Scientist: The target is the probable endolytic peptidoglycan transglycosylase RlpA from Actinomycetota, possibly a single domain of it: MGLPPGFASTGVTFEGVASWYGPGFEGNLTANGEIFDPSKFTAASKELPFGTWLYVEFQGRGVIVRINDRGPYADGRVIDLSQAAAEAIGMSGVGWVTIEILVKT

The starting minibinder is: MDPSAKELKKLFKKLFKAIREGDPEKIKEVIEELEKAFEKFMERALEKGIISEDTFEESIEAFKAIIKFIIKRFLQ

Predicted complex (target, then binder):
Amino acid sequence: MGLPPGFASTGVTFEGVASWYGPGFEGNLTANGEIFDPSKFTAASKELPFGTWLYVEFQGRGVIVRINDRGPYADGRVIDLSQAAAEAIGMSGVGWVTIEILVKT
Amino acid sequence: MDPSAKELKKLFKKLFKAIREGDPEKIKEVIEELEKAFEKFMERALEKGIISEDTFEESIEAFKAIIKFIIKRFLQ
Repeated sequence: MGLPPGFASTGVTFEGVASWYGPGFEGNLTANGEIFDPSKFTAASKELPFGTWLYVEFQGRGVIVRINDRGPYADGRVIDLSQAAAEAIGMSGVGWVTIEILVKT
Repeated sequence: MDPSAKELKKLFKKLFKAIREGDPEKIKEVIEELEKAFEKFMERALEKGIISEDTFEESIEAFKAIIKFIIKRFLQ
């Protein structure tokens, strides 16, 4: 596992269905009060604290995102990625991802 | 792996060991070690000008929230 400098693994992992969002949300406020920018590597989670860093992997490709939003509330989904994050891992629609909780140092 | 990442990973492994053993005093001890170690790394980043005071405070708060999340998830 080759994390970039400045991140430490907590050893906590989980997996599930991810989706993504971006179109129609540009400039809206996220749940933590930031302006949503679909070009940034961010994500929405039902329960992870705002500011949590995650390593999200889809089919061998990974991206690091920061939680700044809430949801998804649809059954079975564990995370909604920003458009840029989904594109970075080649996920076009929904996908099964593995997620590792990181801390930024 | 940088030294801060290595130390924190080791402490998280220690935390999970304490959780598996059901040792609440040890769990409390390791949480304190984690928080102290993380704060030390953030103080160093602040002194170097890599992060602002606001980022420092937010990072400490976020770290404590992550620890609470982990404890809640794995002790229930």

Colleague: The structures and effects we discuss are computed predictions, unverified by experiment.

Scientist: For the first round, predict the consequence of p.Met42Tyr in the binder for target engagement.

Colleague: Probably weaker engagement. Met42, in the binder's second helix, rests against target Thr105, and with tyrosine the complex cannot be placed reliably. A rigid ring may fit less well than flexible methionine. The starting sequence remains the best design so far, the baseline for each round.

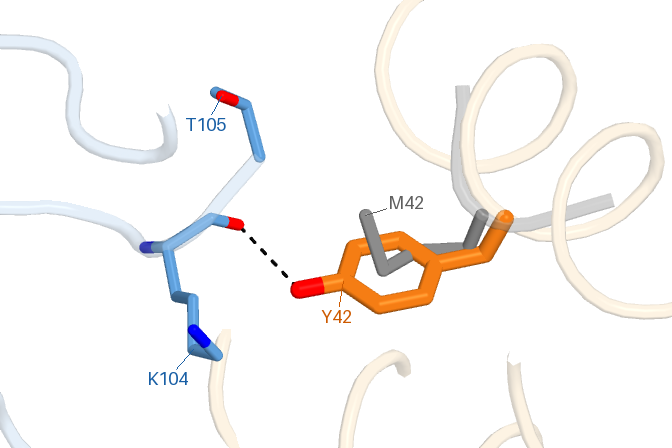
Binder mutation p.Met42Tyr by target Lys104 and Thr105, with the old side chain gray, the new one orange and target residues blue. Throughout, dashed lines are the polar contacts of just the one model drawn; the text follows the consensus of the predictions, so the two can differ.

Scientist: How does binding shift, if at all, with p.Leu8Lys + p.Lys9Ser + p.Phe16Leu?

Colleague: Predicted binding shifts sharply downward, with no dependable binding position. In the binder's first helix, Leu8 lies against target Ala8, Lys9 grazes target Ser9, and Phe16 covers target Val12. Charging one nonpolar contact and shrinking another could both hurt, but their effects cannot be separated.

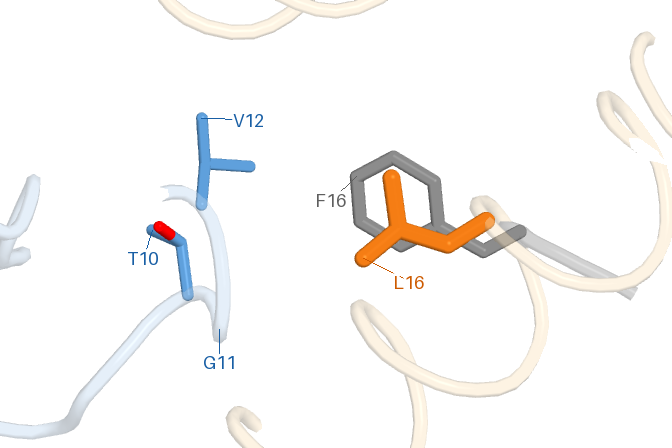
Binder mutation p.Phe16Leu near target Thr10, Gly11 and Val12.

Scientist: Does the p.Ala5Gly variant lose affinity?

Colleague: Yes, it is predicted to, and its placement becomes uncertain. Binder Ala5, early in the first helix, meets target Ala8. Glycine removes that methyl group and tends to loosen helices, which may matter in this particular sequence.

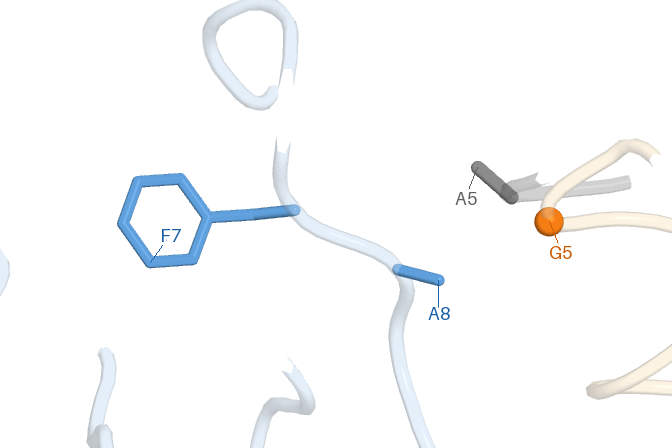
Binder mutation p.Ala5Gly beside target Phe7 and Ala8.

Scientist: Predict what p.Phe63Asn does to engagement.

Colleague: Probably little change. Phe63, in the binder's third helix, sits against target Val103. Asparagine keeps that contact and adds a hydrogen bond to the backbone of target Lys104. Binder Leu8, Phe38 and Ala62 also pick up target Thr105, Val103 and Gly51, respectively, while binder Phe69 leaves target Ile101. Gains and losses seem to cancel, and the mutation is not kept.

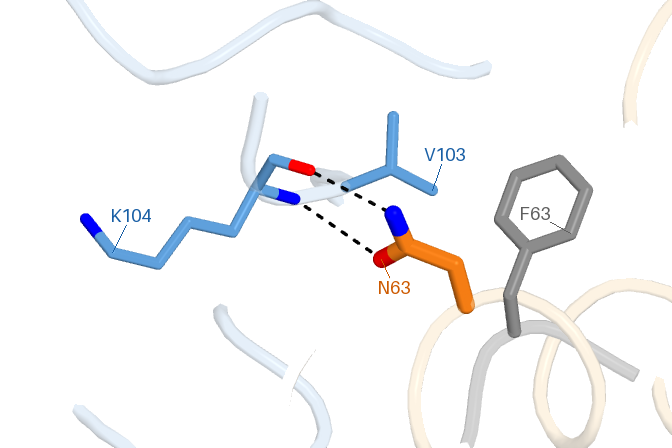
Binder mutation p.Phe63Asn with target Val103 and Lys104.

Scientist: Can you tell me how binding shifts with p.Ser4Ala + p.Phe16Asn + p.Glu57Lys?

Colleague: It falls steeply in the prediction, and no clear arrangement emerges. Binder Ser4 touches and hydrogen-bonds to target Thr105, but alanine lacks the hydroxyl. Asparagine puts a polar amide where binder Phe16 meets target Val12. Glu57, in the binder's third helix, has no lasting target contact. The first two mutations are the likelier causes, though this round isolates neither.

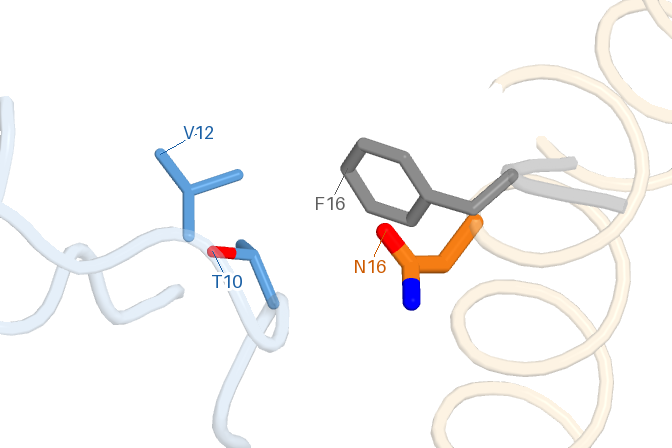
Binder mutation p.Phe16Asn, overlaid on the earlier design's pose, near target Thr10 and Val12.

Scientist: Does p.Met42Ala + p.Asp54Ala + p.Phe74Gly cost affinity?

Colleague: Yes, modelled affinity drops, and the docking is uncertain. Binder Met42 contacts target Thr105, and Phe74, at the end of the binder's third helix, contacts target Val12. Trimming both plausibly removes useful packing. Binder Asp54 makes no consistent contact, although an indirect effect is possible.

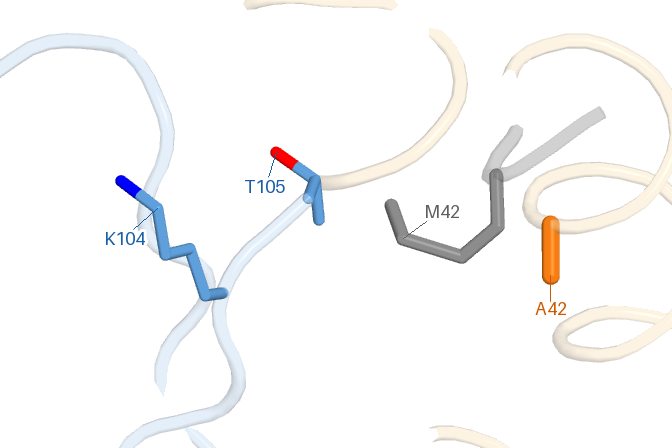
Binder mutation p.Met42Ala near target Lys104 and Thr105.

Scientist: What consequence do you predict for p.Ala5Phe?

Colleague: Probably much weaker engagement, without a trustworthy pose. Binder Ala5 meets target Ala8 with just a methyl group. I infer that the helix lies too close to this target strand to admit a benzyl side chain.

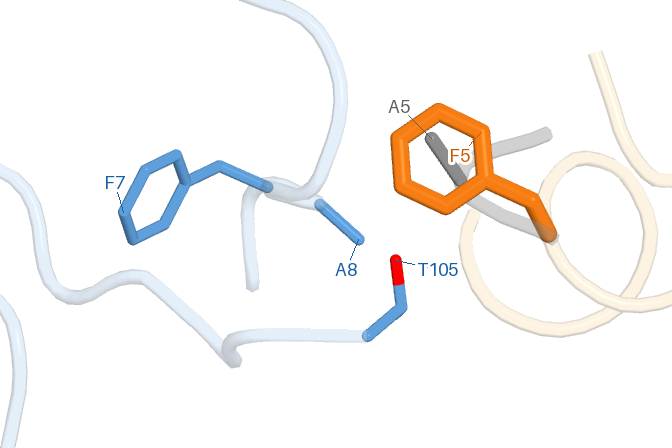
Binder mutation p.Ala5Phe with target Phe7, Ala8 and Thr105.

Scientist: Does binding shift with p.Leu8Ser, and in which direction?

Colleague: It is predicted to shift far downward, leaving the binder without a definite position. Binder Leu8 gives target Ala8 a nonpolar partner, whereas serine is short, polar and less favorable in a helix. Together with the earlier lysine variant, this suggests that the position needs hydrophobic bulk.

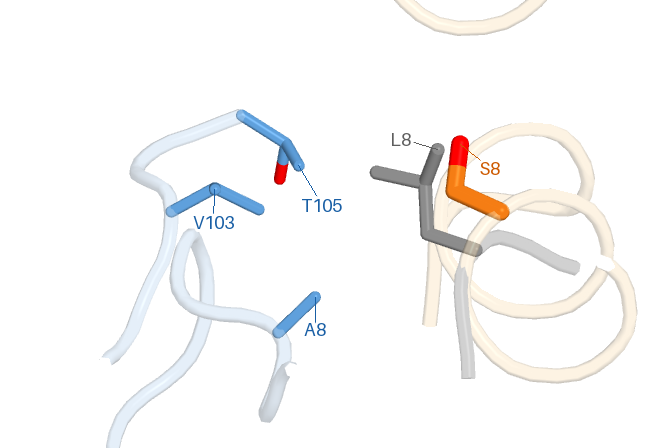
Binder mutation p.Leu8Ser, superimposed on the earlier design's pose, with target Ala8, Val103 and Thr105.

Scientist: Does the p.Phe12Trp variant lose affinity?

Colleague: Yes, the predicted loss is large, and the complex is poorly defined. Phe12, midway along the binder's first helix, lies on target Thr10. Tryptophan is aromatic too, so its different size and shape, or its polar ring nitrogen, may be the difficulty.

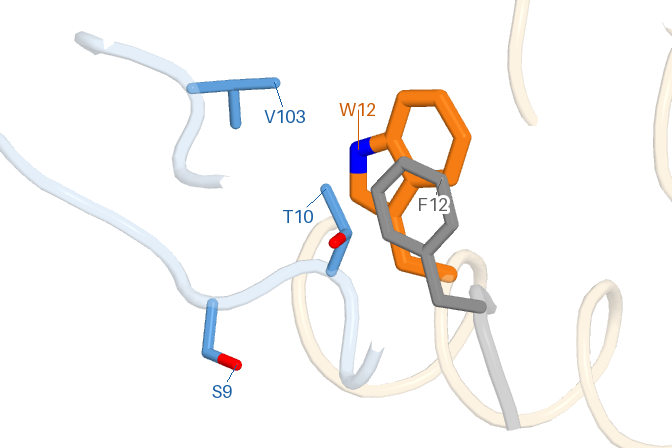
Binder mutation p.Phe12Trp, laid onto the earlier design's pose, near target Ser9, Thr10 and Val103.

Scientist: Predict the consequence of p.Lys9Glu for engagement.

Colleague: Probably stronger engagement. Binder Lys9 only brushes target Ser9, but glutamate settles against target Ala8 and Ser9 and hydrogen-bonds to the Ser9 backbone. A carboxylate can accept a bond from a backbone NH, which lysine's side chain cannot, and that may anchor the helix to the strand. This becomes the best design so far.

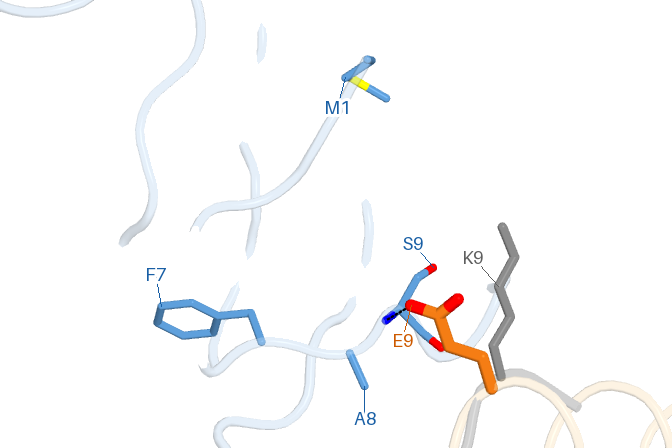
Binder mutation p.Lys9Glu with target Met1, Phe7, Ala8 and Ser9.

Scientist: How does binding shift with p.Asp2Asn + p.Ala5Leu + p.Ala65Val?

Colleague: Strongly downward in the prediction, with no convincing bound arrangement. Asp2, in the binder's opening loop, now only skims target Gly6 and Thr105. Binder Ala5 meets target Ala8, and Ala65, in the binder's third helix, meets target Pro49. Enlarging both alanines may crowd the interface. That echoes the phenylalanine result at position 5, but no single mutation can be blamed.

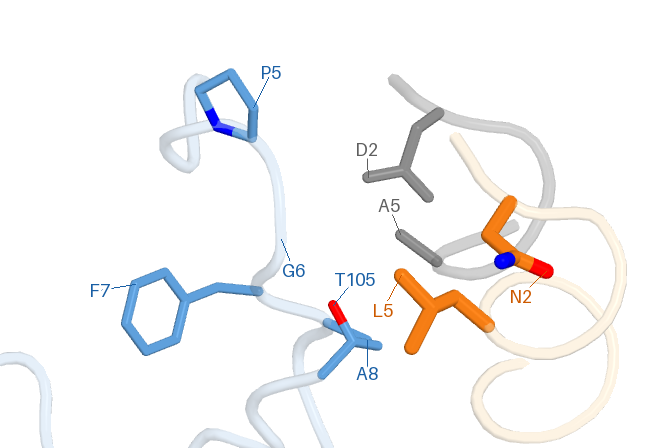
Binder mutations p.Ala5Leu and p.Asp2Asn near target Pro5, Gly6, Phe7, Ala8 and Thr105.

Scientist: Does p.Phe16Asn on its own lose affinity?

Colleague: Yes, a great deal of predicted affinity, and the pose becomes unreliable. The ring of binder Phe16 covers target Val12, and a small amide is presumably a poor substitute against that hydrocarbon side chain. This mutation could therefore explain much of the decline in the earlier combination containing it.

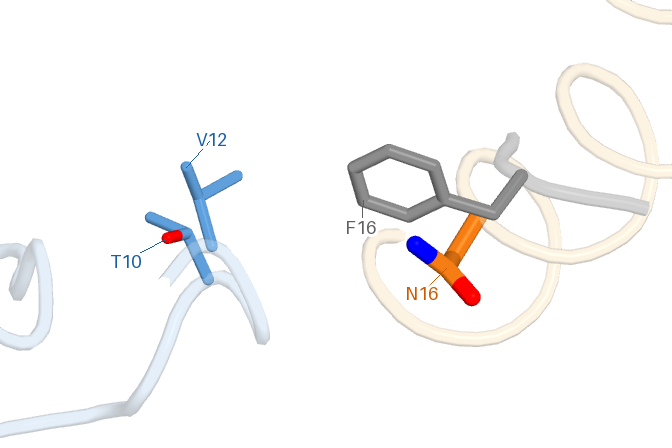
Binder mutation p.Phe16Asn, placed on the earlier design's pose, beside target Thr10 and Val12.

Scientist: Predict how p.Ala5Glu + p.Phe12His + p.Phe69Trp affects engagement.

Colleague: Probably far weaker engagement, with the placement unresolved. Glutamate brings bulk and charge to binder position 5, opposite target Ala8. Histidine makes position 12 more polar where the binder now touches target Thr10 and Val103. Tryptophan enlarges binder Phe69, which lies against target Glu47, Leu48, Pro49 and Ile101. Any of them could disturb the fit.

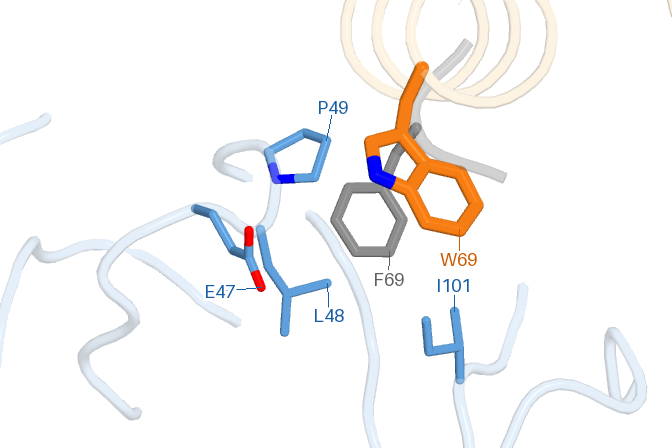
Binder mutation p.Phe69Trp, overlaid on the earlier design's pose, with target Glu47, Leu48, Pro49 and Ile101.

Scientist: What shift in binding, if any, comes with p.Phe63Gln?

Colleague: A large downward one is predicted, and the binder finds no clear position. Binder Phe63 contacts target Val103, yet asparagine was tolerated here, so polarity alone is no explanation. Glutamine's extra carbon might misplace the amide, but the background now includes binder Glu9 too. The contacts leave the cause open.

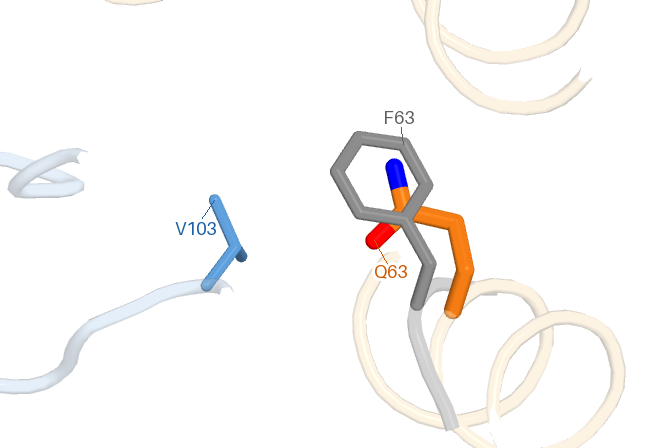
Binder mutation p.Phe63Gln, superimposed on the earlier design's pose, next to target Val103.

Scientist: Does the p.Ala62Val variant lose affinity?

Colleague: No, it is predicted to gain affinity. Ala62, in the binder's third helix, by now rests on target Gly51, and valine keeps the same partner. Glycine has no side chain, so valine's two extra carbons may fill the space above it more completely. Val62 joins Glu9 in the best design so far.

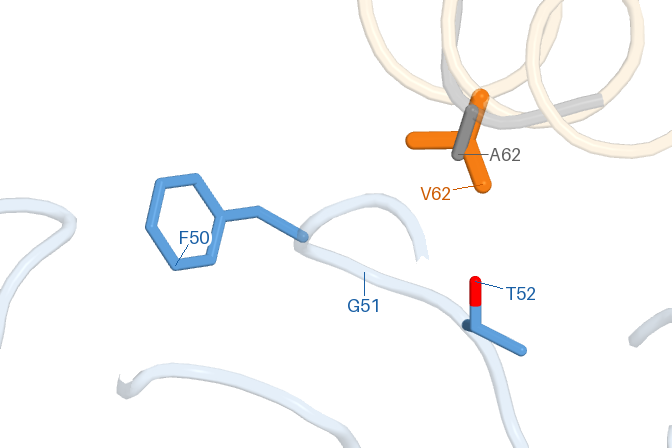
Binder mutation p.Ala62Val near target Phe50, Gly51 and Thr52.

Scientist: Predict the consequence of p.Val62Ser.

Colleague: Probably weaker engagement. Binder Val62 sits firmly on target Gly51, while serine makes only glancing contact with target Phe50 and Gly51. Binder Asp2 gains a hydrogen bond to the backbone of target Gly6, apparently too little to compensate. Both smaller residues fare worse than valine, which supports a role for nonpolar filling. Valine stays.

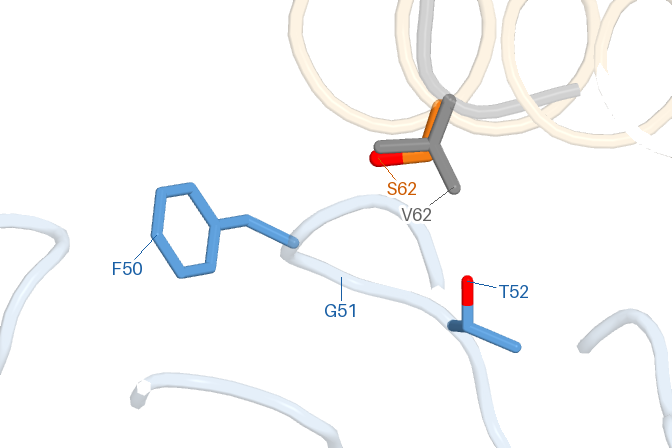
Binder mutation p.Val62Ser near target Phe50, Gly51 and Thr52.

Scientist: Could you tell me how binding shifts with p.Phe41Val + p.Glu43Gln + p.Phe69Tyr?

Colleague: It shifts upward in the prediction. In the binder's second helix, Val41 reaches target Thr105, where Phe41 had no persistent contact, and position 43 stays off the interface. Binder Tyr69 retains target Leu48, Pro49 and Ile101 but lets go of Glu47. Elsewhere, binder Arg73 gains target Phe14, and binder Ile70 loses target Thr10. The new packing may explain the gain, though no mutation earns individual credit. All three enter the best design so far.

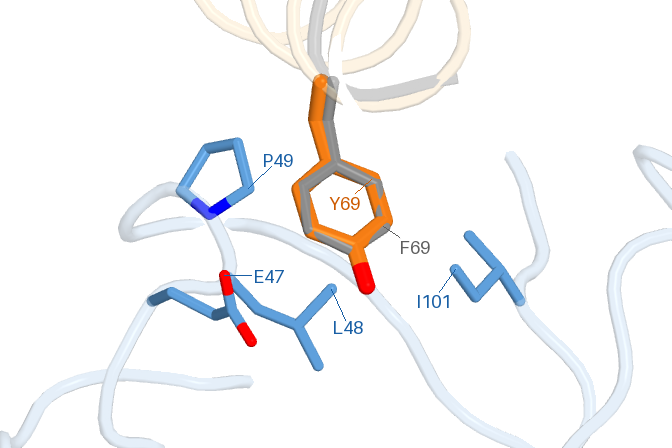
Binder mutation p.Phe69Tyr with target Glu47, Leu48, Pro49 and Ile101.

Scientist: Does p.Phe38Met + p.Glu53Lys + p.Ile66Thr lose affinity?

Colleague: Yes, computed affinity declines. Ile66, in the binder's third helix, presses on target Thr52, while the smaller, more polar threonine only skirts target Pro49, Thr52 and Ile101. Binder position 38 grazes target Lys104 either way, and position 53 remains out of steady contact. Binder Ile70 regains target Thr10, but binder Arg73 loses target Phe14. Looser packing at position 66 is a plausible cause, though it is not isolated.

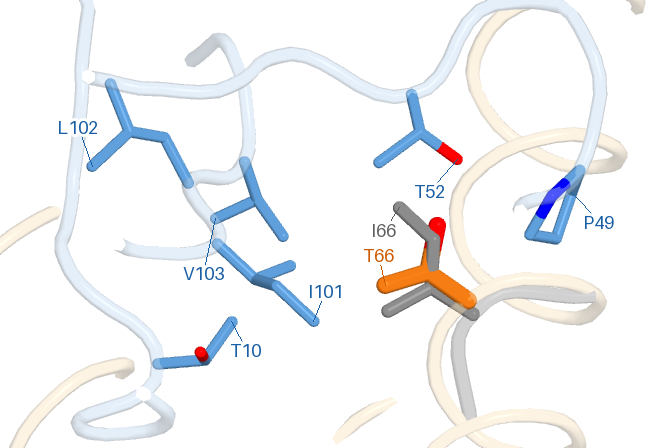
Binder mutation p.Ile66Thr with target Thr10, Pro49, Thr52, Ile101, Leu102 and Val103.

Scientist: Predict the consequence of p.Ala5Gly in the best design so far.

Colleague: Probably no real change in engagement. The contact of binder Ala5 with target Ala8 fades to a light touch. The same mutation hurt the starting design, so contacts acquired since may make this methyl group dispensable. With no clear gain, alanine stays.

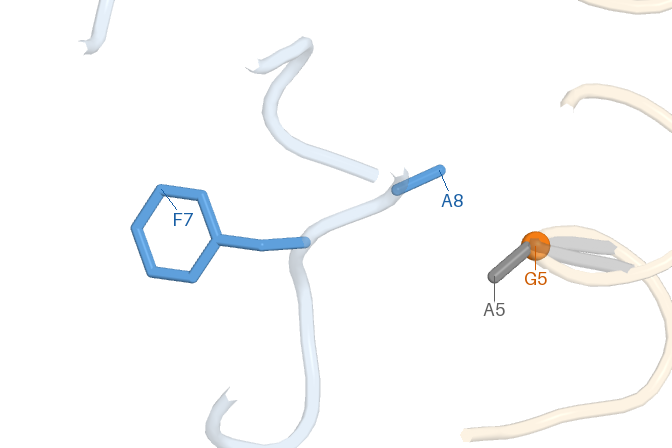
Binder mutation p.Ala5Gly beside target Phe7 and Ala8.

Scientist: Which design is best overall?

Colleague: The one carrying p.Lys9Glu + p.Phe41Val + p.Glu43Gln + p.Ala62Val + p.Phe69Tyr. It is predicted to bind far better than the start, and its interface is modelled with confidence. Its sequence is: MDPSAKELEKLFKKLFKAIREGDPEKIKEVIEELEKAFEKVMQRALEKGIISEDTFEESIEVFKAIIKYIIKRFLQ

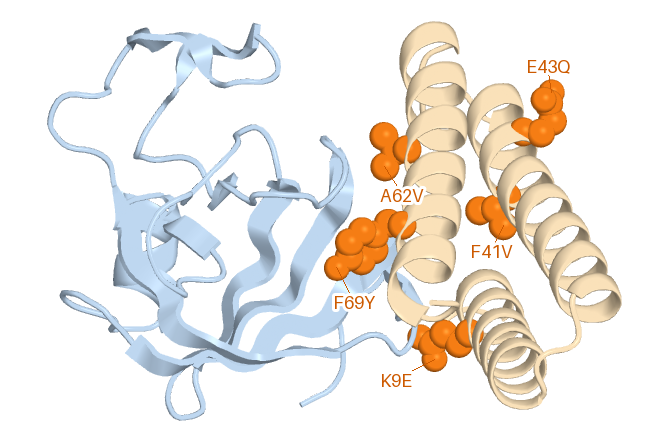
The whole final complex, with the target pale blue, the binder pale orange and side chains that differ from the start as orange spheres.

Scientist: What does this target want from a binder?

Colleague: The predictions favor a closely fitted, mostly nonpolar face with a polar anchor. On the binder's first helix, that means a small residue at 5 and leucine at 8 against target Ala8, glutamate at 9 bonding to the backbone of target Ser9, and phenylalanines at 12 and 16 over target Thr10 and Val12. On the second, Val41 and Met42 meet target Thr105.

On the third helix, they favor valine at 62 over target Gly51, with binder Ala65 on target Pro49, binder Ile66 on target Thr52, and binder Tyr69 across target Leu48, Pro49 and Ile101. Binder Phe63 covers target Val103, although asparagine serves about as well in the starting design. Binder Ile70 and Phe74 share target Val12, and binder Arg73 lies on target Phe14. Several of these preferences rest only on contacts or combined mutations.

The predictions argue against bulk at binder position 5, small polar residues at 8, 16 and 62, tryptophan at 12, tyrosine at 42 and glutamine at 63. They also suggest that a mutation's effect can depend on the rest of the binder, as with glycine at 5.